Mutants of a minibinder against adenosylmethionine decarboxylase

Target, adenosylmethionine decarboxylase from Chloroflexota (possibly a single domain): MHLLIDGFGANRKTLESEDLIYELLDHYPSQIGMTKVEPPRVFKYIGSKPEDWGISGFVLIAESHISIHTFPERCYVNIDIFSCKDFDSEQAIKELKDRFEFTEIKSCLLNRGLEYSHMETADLKAV

Starting minibinder, 84 residues: GKGSPAYKRMDQKAMLSSIGYAIDTTLEAQKRYAKAPKQVRSYVRNMAKYAEKMLKAAKKNKDKAFLDLMLDFLREEHKLMASQ

Here is the predicted structure of the unmutated complex.
Amino acid sequence: MHLLIDGFGANRKTLESEDLIYELLDHYPSQIGMTKVEPPRVFKYIGSKPEDWGISGFVLIAESHISIHTFPERCYVNIDIFSCKDFDSEQAIKELKDRFEFTEIKSCLLNRGLEYSHMETADLKAV
Amino acid sequence: GKGSPAYKRMDQKAMLSSIGYAIDTTLEAQKRYAKAPKQVRSYVRNMAKYAEKMLKAAKKNKDKAFLDLMLDFLREEHKLMASQ
């Protein structure tokens, strides 16, 4: 499963905090039944435009990885949960909404060998 | 070993399993690139740039090089998203 989450209207202080993003990546894998293979890595991204700065982070899990990219100036966060092991994507969205205090969410769930809805998802595995 | 407490480096199996599914999905997605959402297409393009190097590092048990490549991949992802 590959769950992509675009969160909007998120709490800016959360998006600016390397410590909170690290803590999320450190604890969240076990909440969705995943096992870390390495401690998380987080770093501050500084782009060519001052307003594009944020926090990037990832944690490697036994079945794939989780990544986060924050844009505090936009109150926006991108979260990727990429795993060959199934997980409760609706619960994941709910928990992450609560953690970041999203006011709007766009999500896309991609599954190998499954048809997806006609909404905004893509079939990456229709071969 | 000497019976020391597990000082764990990430071994080859862990490195391969952590990105193997993502790499395989990326290779399949290249056949379907035009149908994918923008975020997935960006991921596929970026992962394809790093995939061979990450596999080489994993096969040689070079966990630090593997992690550095993953950091570079994520830095590029953030850069790509910032331009959107």

The site is a β-sheet face of the target, rich in aromatic residues. Binder helix 3 lies across target Phe43, Tyr45, Phe58, His69 and Phe71, while helix 1 meets target Val37, Leu60 and Phe82. No experiment stands behind these structures or outcomes; all are predictions. Each mutant is made from, and compared with, the parent sequence, meaning the best binder design up to that point.

Mutant 1. Modelling places aspartate 63 to lysine far above the parent sequence. Neither side chain at this helix 3 position touches the target steadily, and binder His78 loses a hydrogen bond to the target Thr70 backbone, so these contacts do not explain the gain. The charge reversal may improve longer-range electrostatics. Lys63 is carried forward.

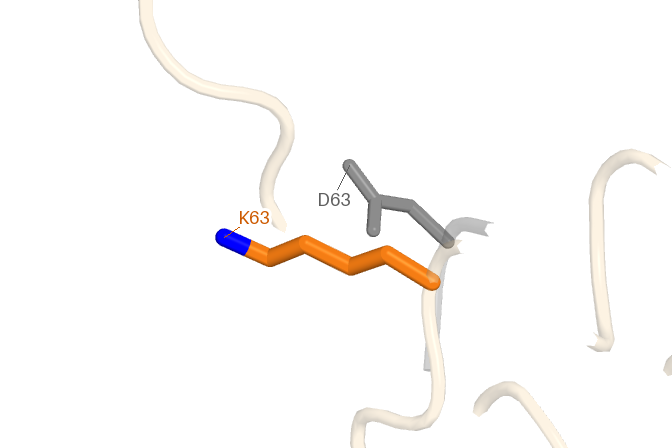
Aspartate 63 to lysine, with the old binder overlaid on the new pose, the old side chain gray and the new orange; target residues, otherwise blue, are too distant to draw. Each close-up shows one of several predicted models, with close polar atoms joined by dashes; some don't hold up in repeat predictions, and the text doesn't count them.

Mutant 2. Aspartate 24 to glutamate likely gives a looser binder. Both residues only graze target Arg112 from helix 1, so local contacts offer little explanation. The binder shifts, with Ala14 gaining target Val37, Tyr21 leaving target His65 and Asp80, and Leu71 leaving target Arg41. The parent sequence stands.

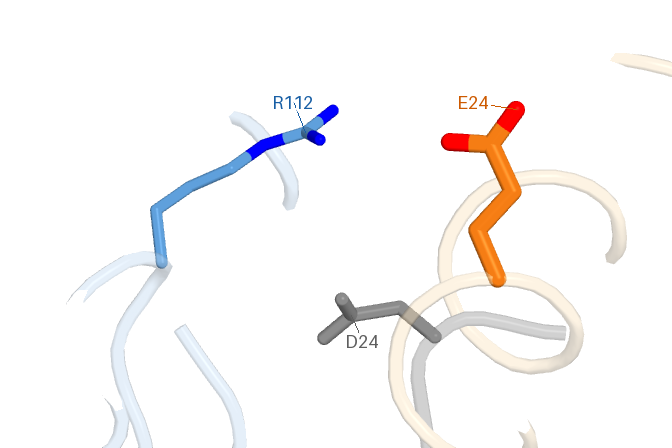
Aspartate 24 to glutamate beside target Arg112, with the old binder overlaid on the new pose.

Mutant 3. Changing methionine 70 to phenylalanine is expected to weaken binding. In helix 3, Met70 rests against target Phe58 and His65. The ring keeps both and adds target Leu60, but the binder moves and its Leu71 loses target Arg41. Flexible methionine may fit this space better than a rigid ring, and it stays.

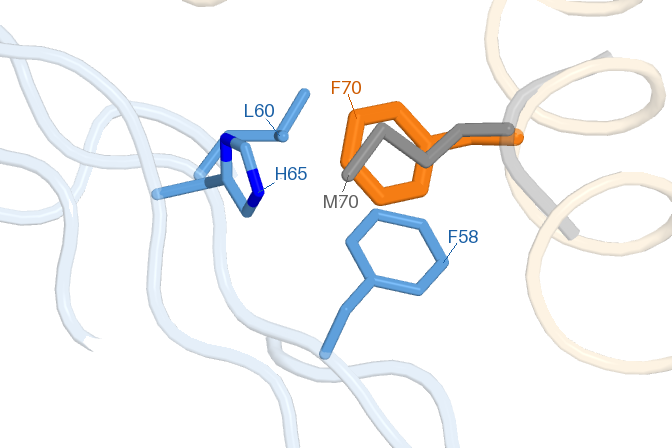
Methionine 70 to phenylalanine, with target Phe58, Leu60 and His65.

Mutant 4. As a result of glutamate 28 to glutamine, predicted affinity decreases. Glu28 in helix 1 forms a salt bridge with target Arg112, whereas the neutral amide finds no lasting partner and the binder repositions. Since the side chains are similar in size, the lost charge is the probable cause. Glu28 is retained.

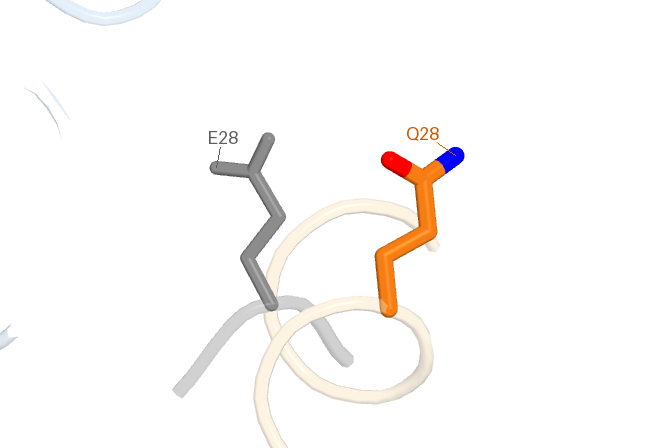
Glutamate 28 to glutamine, with the old binder overlaid on the new pose and no target residue near enough to draw.

Mutant 5. Following lysine 8 to glutamine, the modelled complex shows essentially unchanged binding. Lys8 in helix 1 only brushes target Thr35, Lys36 and Val37, and Gln8 makes no stable contact, suggesting that little is at stake here. The mutation is not kept.

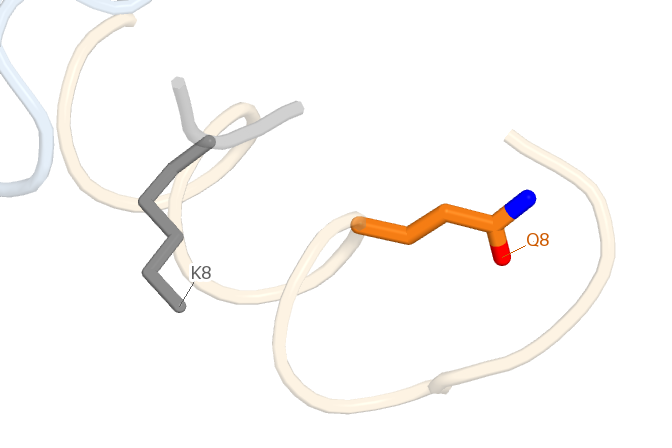
Lysine 8 to glutamine, with the old binder overlaid on the new pose and no target residue within drawing range.

Mutant 6. The prediction ranks glutamate 52 to lysine above the parent sequence. Glu52 in helix 2 has no steady partner, but Lys52 lies against target Val127 and hydrogen-bonds to its backbone. Lysine plausibly suits this spot by combining a long aliphatic stem with a donor tip. Binder Leu27 also gains target Ala126 and Val127, and binder Tyr21 gains target Phe82. Lys52 joins the parent sequence.

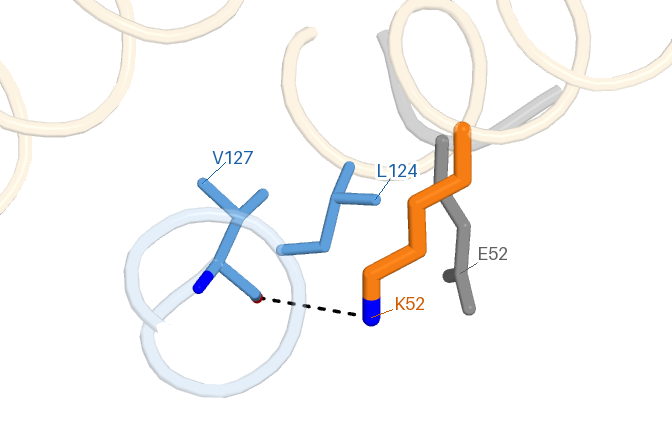
Glutamate 52 to lysine, with target Leu124 and Val127.

Mutant 7. Histidine 78 to glutamate likely makes a far looser binder. His78 in helix 3 nestles against target Tyr45, Gly54 and Phe71, hydrogen-bonding to target Ser56 and the Asp52 backbone. Glutamate hydrogen-bonds to target Tyr45, Ser56 and His69 but loses the Gly54 and Asp52 contacts, and neighboring binder Glu77 and Lys79 lose packing. The new bonds may not repay the cost of placing a carboxylate among aromatic rings. His78 stays.

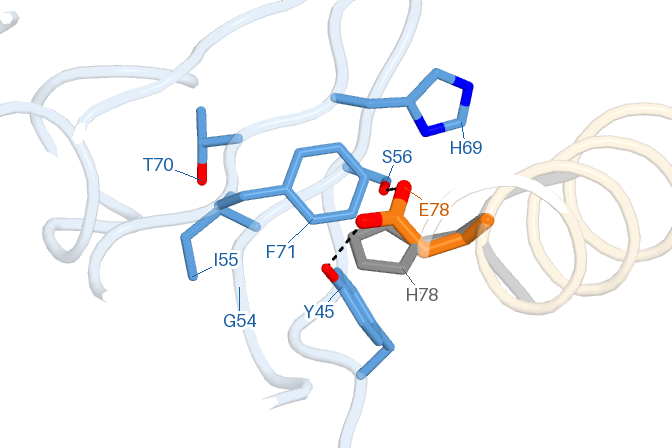
Histidine 78 to glutamate, with target residues including Tyr45, Ser56, His69 and Phe71.

Mutant 8. Changing glycine 20 to leucine should make little difference to computed binding. Gly20 in helix 1 scarcely reaches target Met119, while leucine meets target Phe82, Leu114 and Tyr116. The added hydrophobic contact brings no evident benefit, and Gly20 remains.

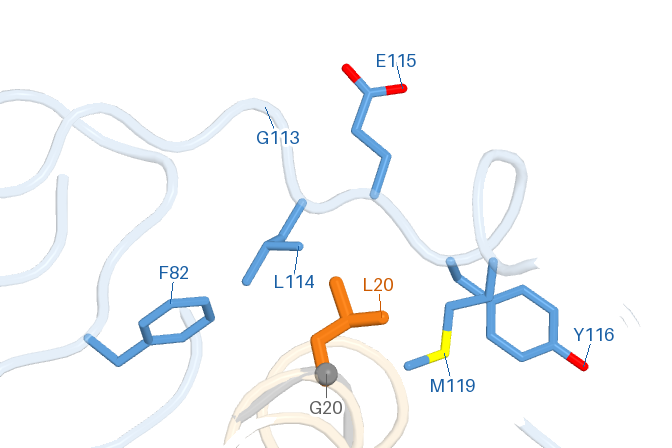
Glycine 20 to leucine, with target residues including Phe82, Leu114, Tyr116 and Met119.

Mutant 9. With leucine 55 to valine, predicted affinity holds. Leu55 in helix 2 touches target Tyr116 and Leu124, and the shorter valine keeps only Leu124. The Tyr116 contact thus appears dispensable. The parent sequence is unchanged.

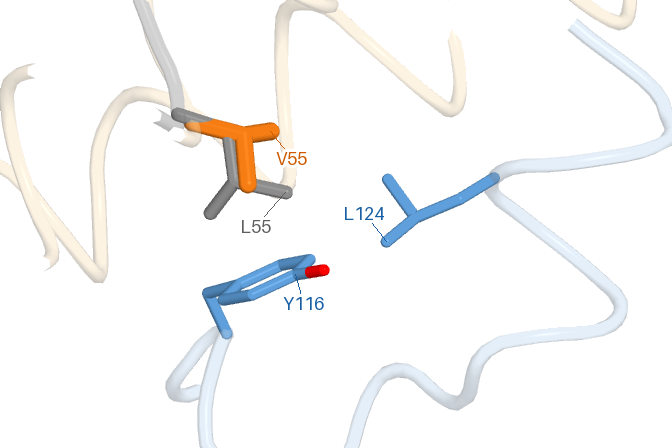
Leucine 55 to valine, with target Tyr116 and Leu124.

Mutant 10. After glutamine 30 to leucine, modelled binding is about the same. Gln30 in helix 1 skims target Ala126 and Val127. Leucine settles onto Val127, but binder Leu27 and Lys52 stop packing there, so one contact may simply replace others. Gln30 is kept.

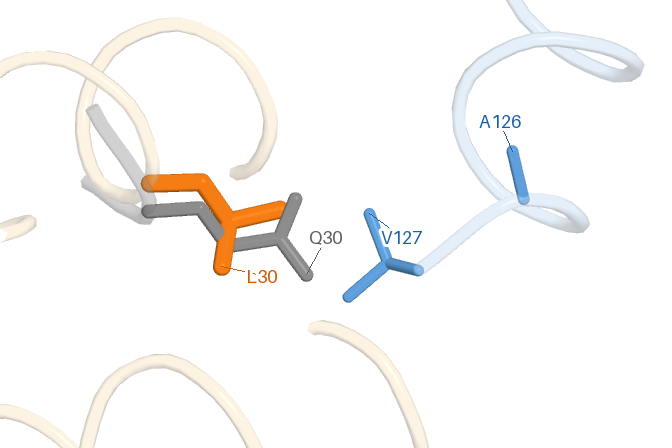
Glutamine 30 to leucine, with target Ala126 and Val127.

Mutant 11. Modelling places tyrosine 21 to glycine, combined with leucine 55 to alanine, above the parent sequence. Tyr21 in helix 1 covers target His65, Asp80 and Phe82, whereas glycine hardly reaches Phe82. Ala55 gives up target Tyr116 and only grazes target Leu124. Meanwhile, the binder Ser17 backbone gains a hydrogen bond to target Ser64, and binder Gln30 meets target Val127. Removing bulk may let the helices seat better, although neither mutation can be credited alone. Both are carried forward.

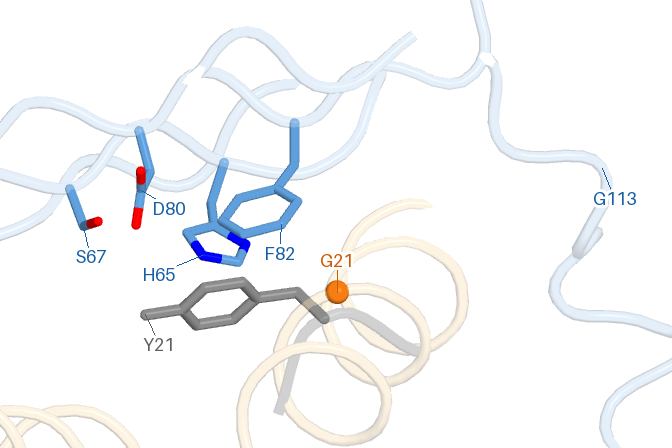
Tyrosine 21 to glycine, with target residues including His65, Asp80 and Phe82.

Mutant 12. Glycine 21 to tryptophan, together with methionine 70 to phenylalanine, likely gives a much looser binder. Trp21 finds no steady contact in place of glycine's faint one with target Phe82, and Phe70 again adds target Leu60 to Phe58 and His65. The binder is displaced, its Ala14 leaving target Leu60 and Ala62. Phe70 is unfavorable alone in mutant 3, so the share due to tryptophan is uncertain. Neither is kept.

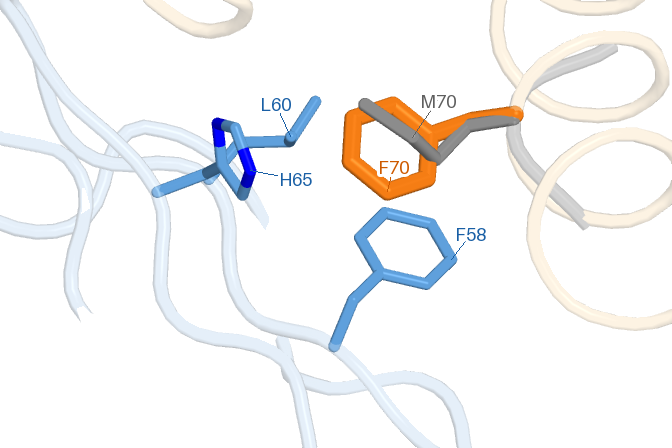
Methionine 70 to phenylalanine in the double mutant, with target Phe58, Leu60 and His65.

Mutant 13. Changing lysine 13 to leucine is expected to leave binding much as it is. Neither residue engages the target consistently from this helix 1 position, so the hydrophobic side chain apparently has nothing to exploit. Lys13 remains.

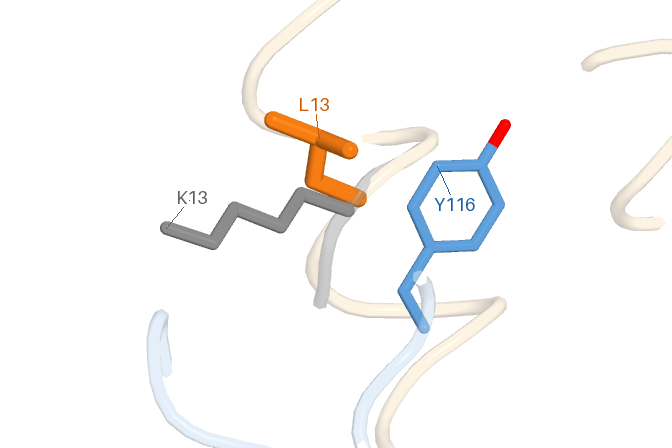
Lysine 13 to leucine, with target Tyr116.

Mutant 14. As a result of serine 18 to histidine, predicted affinity falls sharply. Ser18 in helix 1 sits against target Ser64 and His65 and hydrogen-bonds to the latter. Histidine keeps these contacts, adding target Leu60 and a bond to the Ser64 backbone, yet binder Ala14 loses target Leu60 and Ala62. The larger ring may pry the adjacent helical turn off the surface. Ser18 is retained.

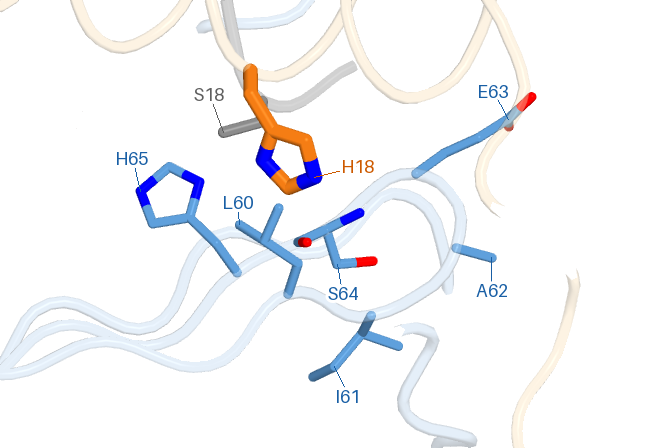
Serine 18 to histidine, with target Leu60 through His65.

Mutant 15. The prediction puts aspartate 24 to isoleucine roughly level with the parent sequence. In the current parent, Asp24 forms a salt bridge with target Arg112. Isoleucine exchanges this for hydrophobic contact with target Leu114, possibly an even trade. The mutation is not adopted.

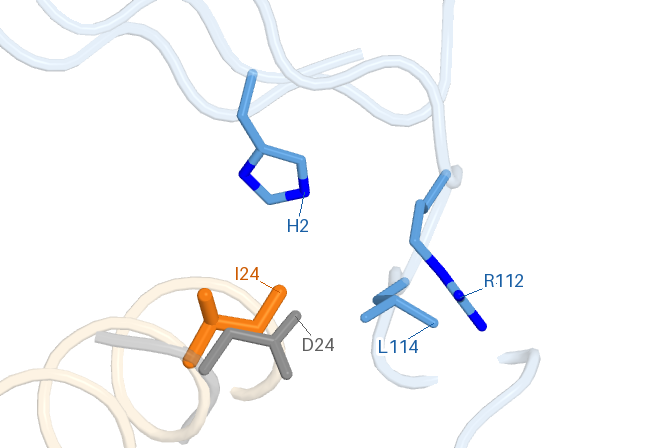
Aspartate 24 to isoleucine, with target His2, Arg112 and Leu114.

Mutant 16. Threonine 25 to leucine likely makes the binder neither tighter nor looser. Leucine turns a marginal helix 1 contact with target Phe82 into firmer packing, but as in mutant 8, more contact with this ring shows no advantage. Thr25 stays.

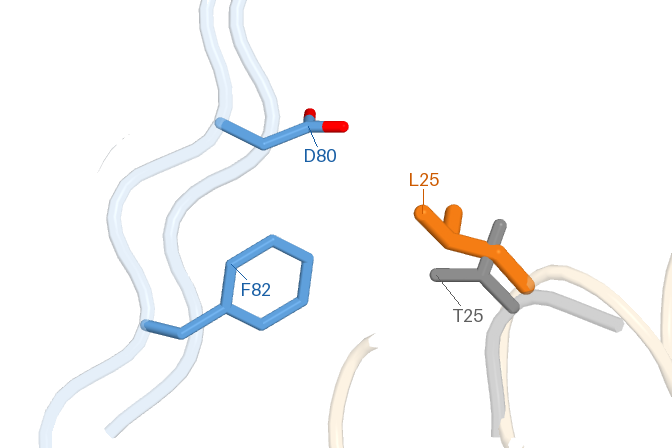
Threonine 25 to leucine, with target Asp80 and Phe82.

Mutant 17. Introducing aspartate 24 to asparagine and leucine 71 to glutamine should leave computed binding about the same. Asn24 loses the salt bridge to target Arg112. Leu71 in helix 3 lies on target Arg41, Phe43 and Phe58, while glutamine keeps Phe43 and hydrogen-bonds to Arg41. Binder His78 also gains a hydrogen bond to target His69. New polar contacts may offset the losses, but the two effects cannot be separated. Neither mutation is retained.

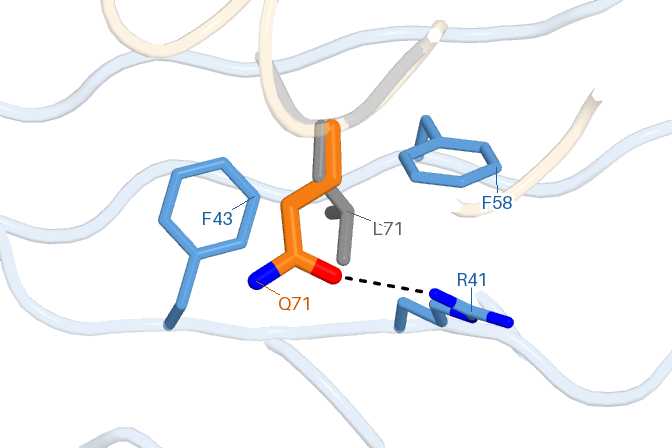
Leucine 71 to glutamine, with target Arg41, Phe43 and Phe58.

Mutant 18. With aspartate 24 to methionine, predicted affinity is about unchanged. Methionine gives up the salt bridge with target Arg112 and reaches target His2 and Leu110, again suggesting that this ion pair is replaceable. Asp24 remains.

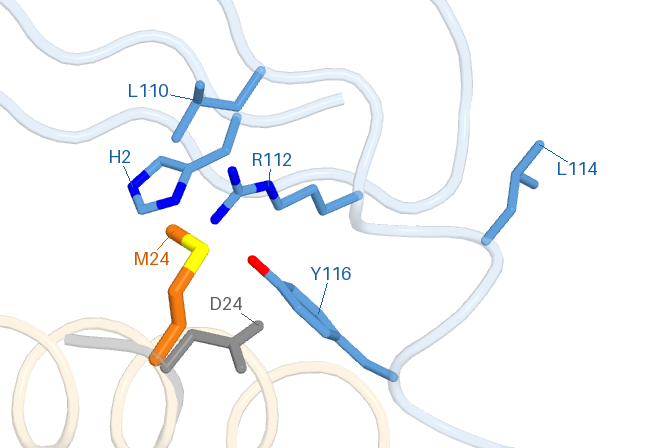
Aspartate 24 to methionine, with target residues including His2, Leu110 and Arg112.

The best design overall is mutant 11, which carries Gly21, Lys52, Ala55 and Lys63 and is predicted to bind far better than the start.

Its sequence is: GKGSPAYKRMDQKAMLSSIGGAIDTTLEAQKRYAKAPKQVRSYVRNMAKYAKKMAKAAKKNKKKAFLDLMLDFLREEHKLMASQ

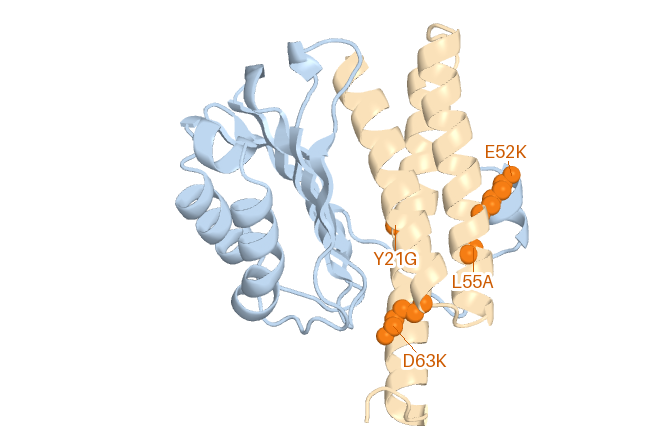
The whole final complex, with the target pale blue, the binder pale orange and side chains that differ from the start as orange spheres.

The predictions favor a binder that lays helix 3 along the target's aromatic sheet. In the confidently modelled final interface, binder Leu67, Met70, Leu71, Leu74 and Met81 supply hydrophobic packing, and His78 combines ring packing with hydrogen bonds. Around this core, they favor binder Lys63, which in the final model forms a salt bridge with target Glu38, and binder Lys52 against target Val127. In helix 1, they prefer a small hydrogen-bonding residue at position 18 and glutamate over glutamine at 28. Small residues at binder positions 21 and 55 are favored as a pair.

The predictions disfavor glutamate at binder position 78, histidine at 18 and phenylalanine at 70, whether alone or with tryptophan at 21. Position 24 accepts several uncharged residues, although glutamate fares worse in an earlier parent. Leucine at binder positions 13, 20, 25 or 30 brings no predicted gain, so this target appears to reward well-seated helices more than added hydrophobic contact.